Target, a PilZ domain-containing protein from Gammaproteobacteria: MALSMGGNSIINVSIPNKNILYASYMPFVTDGGLFVRTNKKHNLGDEVFLLIDLIDEEEKIPVTGKVVWISPVNQGSRVQGVGIQFSPADSAKAKEKVLKYLAGLLEGNTQPTFTM

Starting antibody Fv, numbered sequentially along its heavy (H:) and light (L:) chains, with target residues left unprefixed: VH: EVQLQQSGPELVQPGASVKISCKTSGYTFTDLPIHWVKQSHGKSLEWIGGIFLILDIISYKQSFKDKATLTVDKSSSTAYMELNSLTSEDSAVYYCATLILQYWGQGTLVTVSA VL: DILLTQSPAILSVSPGERVSFSCRASQSVEIFLHWFQQRINGSPRLLIEYAKKLASGIPSRFSGSGSGTDFTLTINSVESEDIADYYCQQIMTFTATFGSGTKLEIK

A model of the two together, with the target as the first chain:
Amino acid sequence: MALSMGGNSIINVSIPNKNILYASYMPFVTDGGLFVRTNKKHNLGDEVFLLIDLIDEEEKIPVTGKVVWISPVNQGSRVQGVGIQFSPADSAKAKEKVLKYLAGLLEGNTQPTFTM
Amino acid sequence: EVQLQQSGPELVQPGASVKISCKTSGYTFTDLPIHWVKQSHGKSLEWIGGIFLILDIISYKQSFKDKATLTVDKSSSTAYMELNSLTSEDSAVYYCATLILQYWGQGTLVTVSA
Amino acid sequence: DILLTQSPAILSVSPGERVSFSCRASQSVEIFLHWFQQRINGSPRLLIEYAKKLASGIPSRFSGSGSGTDFTLTINSVESEDIADYYCQQIMTFTATFGSGTKLEIK
């Protein structure tokens, strides 16, 4: 699915399971952050738009953020690893989705209902 | 099923090096970080370091930076830890594990003879 | 590095009693704290992930609570199979660390 986004960087991120999510999520970053790999070159401070395909969420999660970390370039690698700090405006929603799958907050906590 | 299978026990002399392997299966090797943990006599768990393959980061506890070297072989889905300049204080069980630590290897006993 | 302080070093209780294990972090780890059990001669086993979530296959008598710097593992009614060492671990940073552990003994 191609988006018509002239000139701006969109990073499509596929996180298919909990294990990849915890390896990618950076809780030590202010407002939270996500480490992603991308084919496009980025510099520190760049503003980016993430479209996150998260596990079994029905809709992709749009998150704005900025580049706060760039991994060293590996020999022979054409793919840059970047750490994206969530924007303050999107932080709460992004963290809620991340924690839903990492910590199971609100999932499966159904108390028995006694009716006689 | 995720499995982490470690190499067998090692009996080594002081000053030598040992290389412990951790072969993984049941998942895509580069998806999960591999951690190494030391458990010496007295049974405290001590984190040595980890390779965060998605991030291309290798991180060590400061006290192990000159003792341990972590590497991987992606083609065989195997992580390695090399311990150098062994002393009796390095005698311990060494574990590999994932970041969640839900999947642990069986441990590798290293004994450094006096 | 984040320091995890577990207390007490040894808990000695009778079967059926409630027991609580304490873990205190030197700085906030939010909810990024796990609890492990290690029986004699066994590999560590995950009990509680992310402070509160019971790991798969772990009996419901185990529970976790806390956030930030103060965390508690509780066994509601101790059983003989619970004799083990218990560790907390933070995963807030890449330099994940373990607490020193608490030994549970049954009288």
């Amino acid at each position: 699915m191609a988006l018509s986004m002239g000139g701006n960087s969109i990073i499509n991120v596929s996180i298919p399971n909990k294990n990849i999510l915890y390896a990618s999520y950076m809780p030590f970053v202010t407002d939270g952050g996500l480490f992603v790999r991308t084919n496009k070159k980025h510099n520190l401070g760049d503003e980016v738009f993430l479209l996150i395909d998260l596990i079994d969420e029905e809709e992709k999660i749009p998150v704005t953020g900025k580049v706060v970390w760039i991994s060293p370039v590996n020999q022979g690698s054409r793919v840059q690893g970047v750490g994206i700090q969530f924007s303050p405006a999107d932080s709460a929603k992004a963290k809620e989705k991340v924690l839903k799958y990492l910590a199971g907050l609100l999932e499966g906590n159904t108390q028995p209902t006694f009716t006689m | 099923e995720v499995q982490l299978q470690q190499s067998g026990p090692e009996l080594v002399q002081p000053g030598a090096s040992v290389k412990i392997s951790c072969k993984t299966s049941g998942y895509t090797f580069t998806d999960l970080p591999i951690h190494w943990v030391k458990q010496s006599h007295g049974k405290s768990l001590e984190w040595i370091g980890g390779i965060f393959l998605i991030l291309d980061i290798i991180s060590y506890k400061q006290s192990f930076k000159d003792k341990a070297t972590l590497t991987v072989d992606k083609s065989s889905s195997t992580a390695y830890m090399e311990l150098n300049s062994l002393t009796s204080e390095d005698s311990a069980v060494y574990y590999c594990a994932t970041l969640i630590l839900q999947y642990w290897g069986q441990g590798t006993l290293v004994t450094v003879s006096a | 590095d984040i320091l995890l302080t577990q207390s007490p070093a040894i808990l000695s209780v009778s079967p059926g009693e409630r027991v609580s294990f304490s873990c205190r972090a030197s700085q906030s780890v939010e909810i990024f704290l796990h609890w492990f059990q290690q029986r004699i001669n066994g590999s560590p086993r995950l009990l509680i992930e992310y402070a509160k979530k019971l790991a798969s296959g772990i009996p419901s008598r185990f529970s976790g609570s806390g956030s930030g710097t103060d965390f508690t593992l509780t066994i509601n009614s101790v059983e003989s199979e619970d004799i083990a060492d218990y560790y907390c671990q933070q995963i807030m940073t890449f330099t994940a660390t373990f607490g020193s552990g608490t030994k549970l003994e049954i009288k």

All structures here were modeled, and every binding outcome is a prediction drawn from those models rather than a measurement.

## Variant 1: CDR-H2

The swap H:I54→A ranked lower than the starting design. The isoleucine had rested against I20 while its backbone hydrogen-bonded to R37. With alanine, the complex could not be modeled reliably. Alanine keeps the backbone groups, so the missing hydrophobic bulk was the likelier cause.

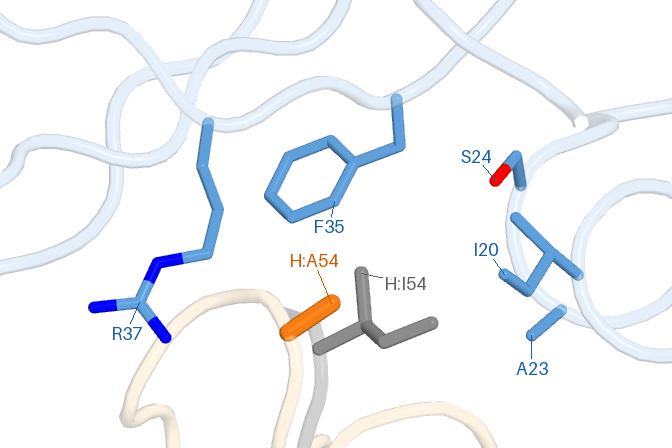
H:I54→A near I20, F35 and R37, with the old side chain in gray, the new one in orange and target residues in blue. In every panel, a dashed line is a polar contact in that particular model; a bond that most other predictions lack is treated as absent in the text.

## Variant 2: CDR-L3

L:M92→F outperformed the starting design in silico and became the baseline. Both side chains lay against P27 and F28, so the gain presumably came from a better fit to the same partners. A rigid aromatic face is well suited to the rings of proline and phenylalanine.

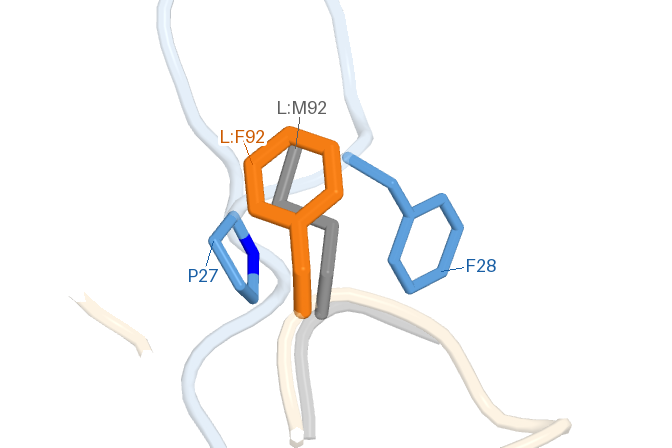
L:M92→F beside P27 and F28.

## Variant 3: CDR-H3 and CDR-L1

Together, H:I100→F and L:F32→N ranked far lower and were discarded. H:I100 had only grazed K18, N19 and Y22, whereas L:F32 had nestled among Y25, P27 and L99. The variant yielded no dependable pose. A small polar amide seemed a poor match for that hydrophobic patch, but the two swaps could not be judged separately.

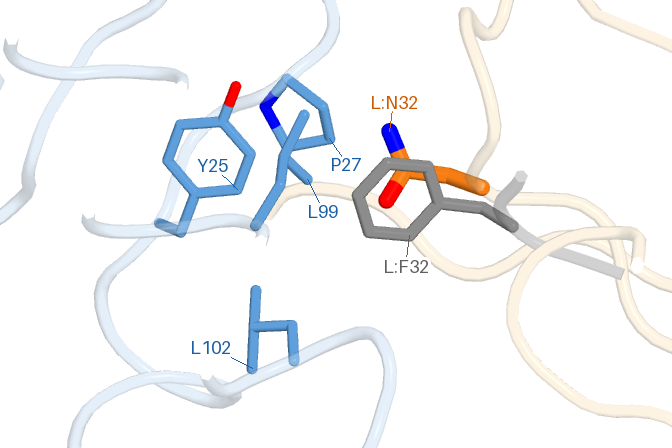
L:F32→N among Y25, P27, L99 and L102.

## Variant 4: CDR-L3

L:I91→S was predicted to be helpful and joined the baseline. Isoleucine had pressed against Y22, while serine gave up that contact and merely brushed P27. The contacts did not explain the gain, although the smaller residue may have eased crowding.

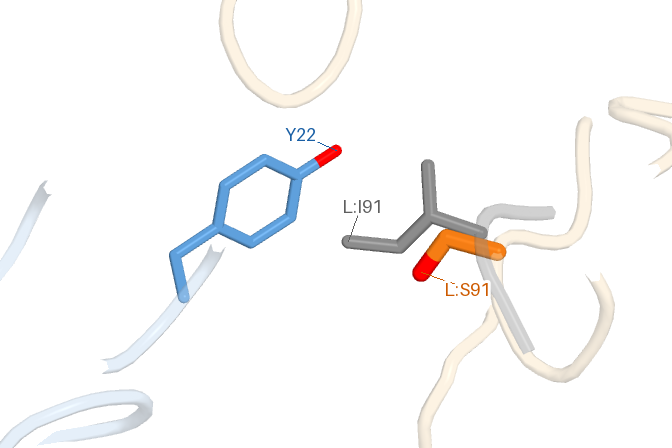
L:I91→S next to Y22.

## Variant 5: CDR-H2

H:I54→V underperformed in silico and was not kept. Valine still met I20 and A23, but the contact with F35 and the backbone hydrogen bond to R37 were gone. Isoleucine's extra carbon apparently helped this loop reach and settle on the target's strands.

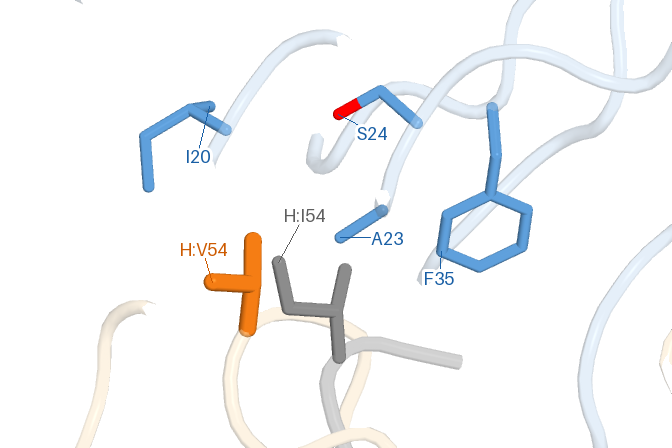
H:I54→V near I20, A23 and F35.

## Variant 6: CDR-H2, H3, L1 and L3

The combination of H:L53→T, H:L99→I, L:F32→L and L:F92→Y ranked far below the baseline. Beforehand, H:L53 had skimmed R37 and H:L99 had leaned on Y22, while the two phenylalanines shared P27 and covered Y25, F28 and L99 between them. No trustworthy pose emerged afterward. Disturbing both rings around P27 was a plausible cause, though no swap was isolated.

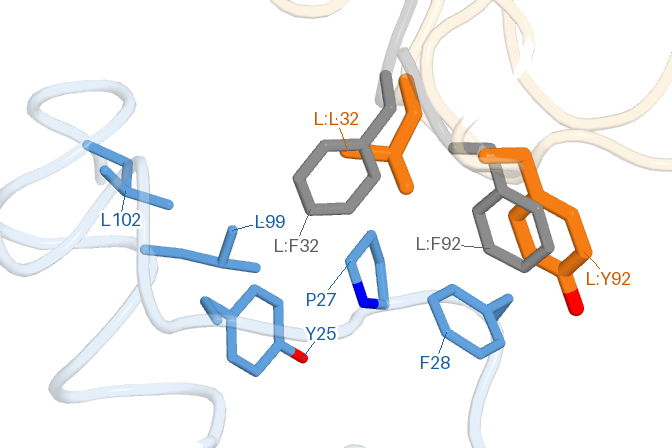
L:F32→L and L:F92→Y near Y25, P27, F28 and L99, with the variant laid onto the earlier design's pose.

## Variant 7: CDR-H2

H:L55→M with H:D56→G ranked higher, and both were carried forward. Leucine had contacted F35, but the longer, flexible methionine spread across S24, M26, F35 and W69. H:D56, salt-bridged to R37 in the starting design, was by now scarcely touching it, and glycine made only glancing contact with P72.

The broader hydrophobic coverage, perhaps aided by glycine's backbone freedom, seemed to outweigh the accompanying loss of the hydrogen bond from H:I54 to R37.

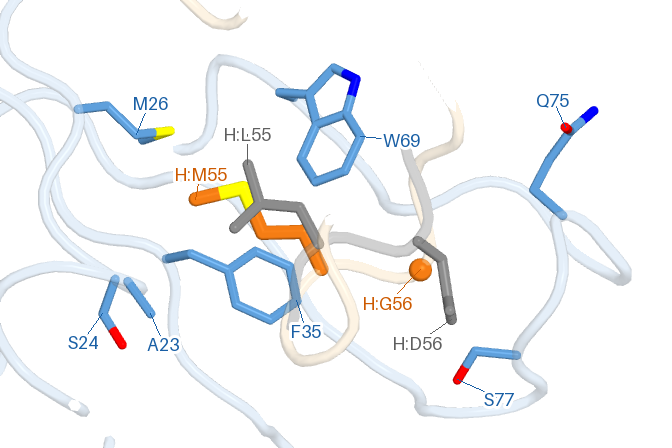
H:L55→M and H:D56→G near S24, M26, F35 and W69.

## Variant 8: CDR-H2 and CDR-L3

Pairing H:F52→N with L:F94→P was predicted to be harmless but no improvement, so the baseline stood. H:F52 had lacked a stable partner, whereas asparagine hydrogen-bonded to the backbone of A23. Proline preserved the contact with F28. The pose shifted, however, costing H:M55 its contact with S24 and L:E49 its salt bridge with K18. Gains and losses may have canceled.

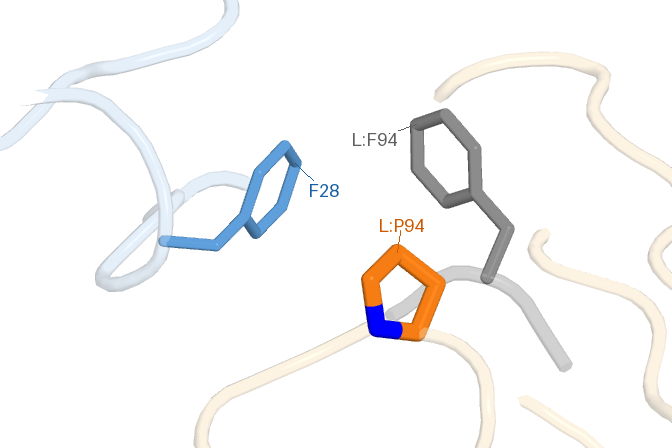
L:F94→P beside F28.

## Variant 9: CDR-H2, H3 and L3

H:F52→N and L:F94→P, now joined by H:L99→G and L:A96→L, outperformed the baseline in silico, and all four were adopted. Asparagine again bonded to the A23 backbone, proline met F28, and the same S24 and K18 interactions disappeared. Glycine largely released Y22, L:96 had no lasting target contact as either residue, and H:D31 gained a hydrogen bond to N17.

Comparison with variant 8 pointed to one or both added swaps. Removing bulk beside Y22 may have let the heavy chain seat more favorably.

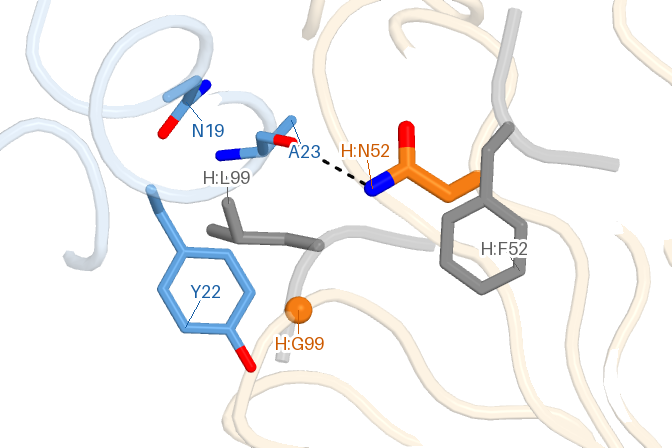
H:L99→G and H:F52→N near N19, Y22 and A23.

## Variant 10: CDR-H2 and CDR-L3

H:N52→F plus L:F92→L was predicted to be very harmful and was rejected. Phenylalanine could not supply the hydrogen bond to A23, and leucine held P27 but missed F28. The H:D31–N17 hydrogen bond and a salt bridge between L:E30 and K95 also vanished. Restoration of the L:E49–K18 salt bridge, with added contacts from H:I54 to I20 and L:K53 to A103, evidently did not compensate.

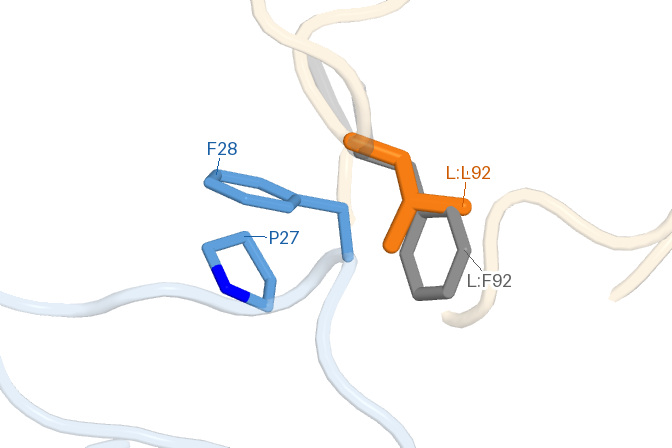
L:F92→L beside P27 and F28.

## Variant 11: CDR-H3

H:I100→Y ranked about level with the baseline, and isoleucine stayed. Either side chain rested on Y22, so this site appeared to accept aliphatic and aromatic surfaces alike. That tolerance cast further suspicion on L:F32→N in variant 3, although the ring and background differed.

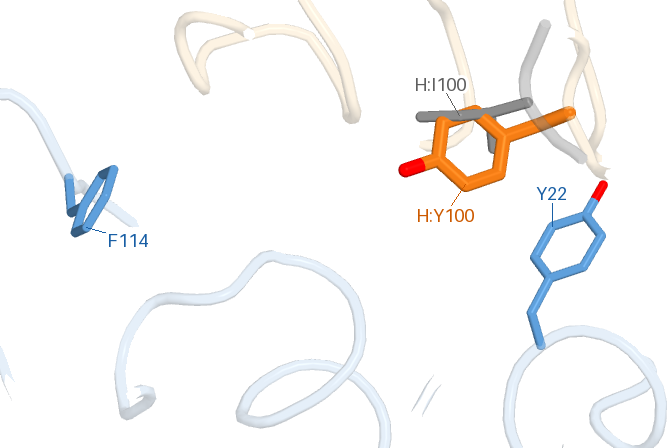
H:I100→Y near Y22 and F114.

## Variant 12: CDR-H2

The variant carrying H:N52→W and H:M55→P underperformed by a wide margin in silico. Tryptophan only grazed A23, where asparagine had made a hydrogen bond, and proline kept F35 but fell short of M26 and W69. H:I54 traded A23 and F35 for R37, and H:D31 let go of N17, while the L:E49–K18 salt bridge returned. A bulky ring and a backbone-restricting proline probably unseated the loop.

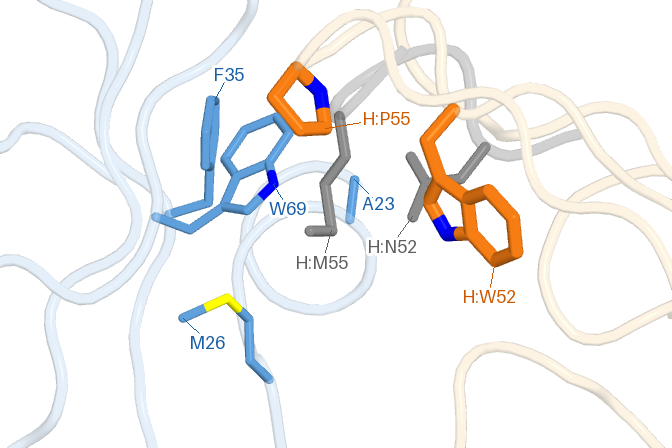
H:M55→P and H:N52→W near A23, M26, F35 and W69.

## Variant 13: CDR-H3

H:Y103→D was predicted to be harmless, without earning a place in the baseline. Neither residue engaged the target consistently, which probably explained why such a different side chain was tolerated. H:I54 lost its contact with F35 at no evident cost.

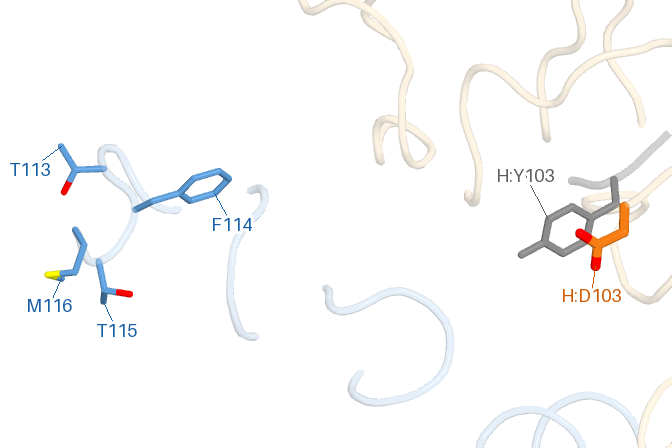
H:Y103→D with T113, F114, T115 and M116.

## Variant 14: CDR-H3

With H:G99→Y and H:Y103→L, the design ranked lower, leaving the baseline unchanged. Tyrosine at H:99 made fuller contact with Y22 than glycine had, but the H:D31–N17 hydrogen bond was lost. H:103 still had no regular partner and had already tolerated aspartate, so renewed bulk at H:99 was the more likely problem.

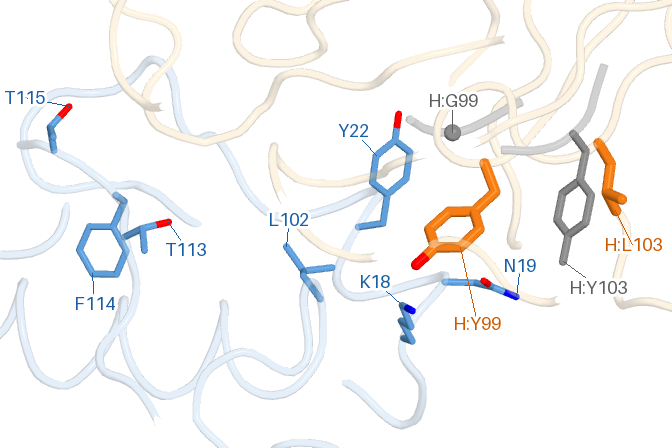
H:G99→Y and H:Y103→L with K18, N19, Y22 and F114.

## Variant 15: CDR-H2 and CDR-H3

H:I54→V, H:M55→R, H:I57→L and H:Q102→E together matched the baseline in silico and were not retained. Valine kept A23 but lost F35 and the R37 backbone hydrogen bond, which had re-formed in the baseline. Arginine lay along A23, M26 and F35, its long aliphatic stem perhaps standing in for methionine. Neither it nor H:L57 maintained contact with W69, and H:102 remained unengaged.

The contacts did not reveal why these losses were tolerated when valine alone had ranked lower in variant 5.

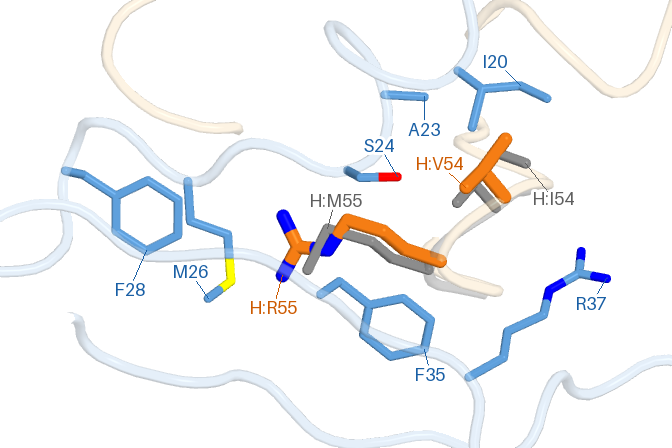
H:M55→R and H:I54→V near A23, M26, F35 and R37.

## Variant 16: CDR-H1, H3 and L1

The set H:L32→N, H:Q102→M, L:I31→A and L:F32→V was predicted to be harmful. H:32 kept its contact with N19, and H:102 again made none of note. In the light chain, alanine lost L99, and valine retained P27 without Y25 or L99. The pose moved, bringing L:E49 back into a salt bridge with K18 and L:K53 against G104. Shrinking the hydrophobic cover of CDR-L1 most readily explained the decline.

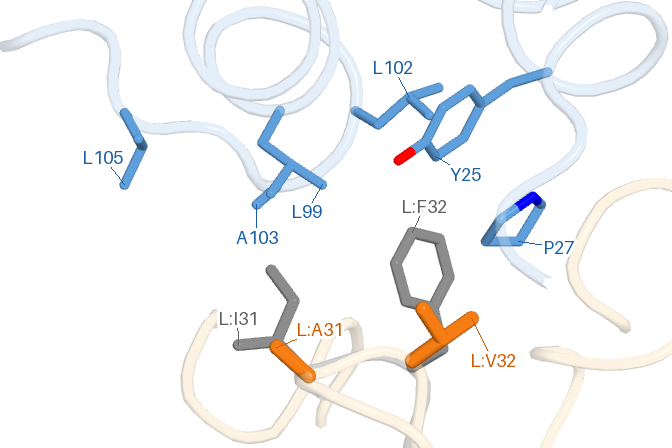
L:F32→V and L:I31→A near Y25, P27 and L99.

## What the predictions favored

Variant 9 was the best overall and ranked far above the start. It carried H:F52→N, H:L55→M, H:D56→G, H:L99→G, L:I91→S, L:M92→F, L:F94→P and L:A96→L.

Final design: VH: EVQLQQSGPELVQPGASVKISCKTSGYTFTDLPIHWVKQSHGKSLEWIGGINLIMGIISYKQSFKDKATLTVDKSSSTAYMELNSLTSEDSAVYYCATGILQYWGQGTLVTVSA VL: DILLTQSPAILSVSPGERVSFSCRASQSVEIFLHWFQQRINGSPRLLIEYAKKLASGIPSRFSGSGSGTDFTLTINSVESEDIADYYCQQSFTPTLTFGSGTKLEIK

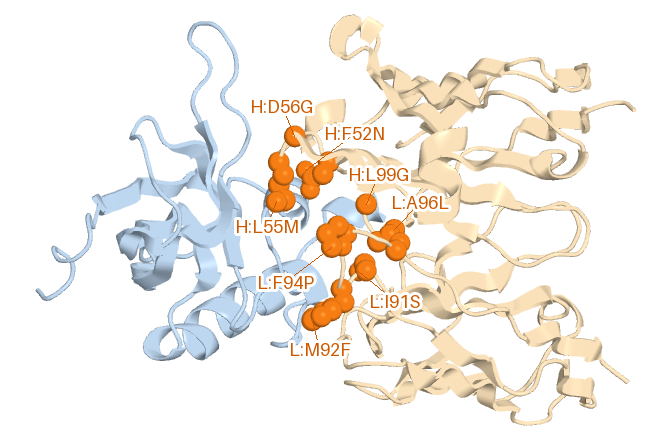
The whole final complex, with the target in pale blue, the binder in pale orange and side chains that differ from the start as orange spheres.

The predictions favored hydrophobic cover on two patches. On the first, aromatic L:F32 and L:F92 enclosed Y25, P27 and F28, supported by L:P94 at F28, L:I31 at L99, and L:Y50 at L102 and A103. On the second, they favored isoleucine at H:54 against A23 and F35, and a long, flexible side chain at H:55 across M26 and F35, with H:M55 and H:I57 also reaching W69.

Beside Y22, the models preferred small residues at L:91 and probably H:99, while H:100 could be isoleucine or tyrosine. Hydrogen bonds from H:N52 to the A23 backbone and from H:D31 to N17 accompanied the best design, as did the L:E30–K95 salt bridge. The salt bridges to K18 and R37 appeared dispensable, and H:102 and H:103 offered little.

On evidence that came largely from combined swaps, the predictions argued against shrinking L:F32 or L:F92, returning a large ring to H:52, placing proline at H:55 or refilling H:99. Among single swaps, they disfavored shortening H:I54.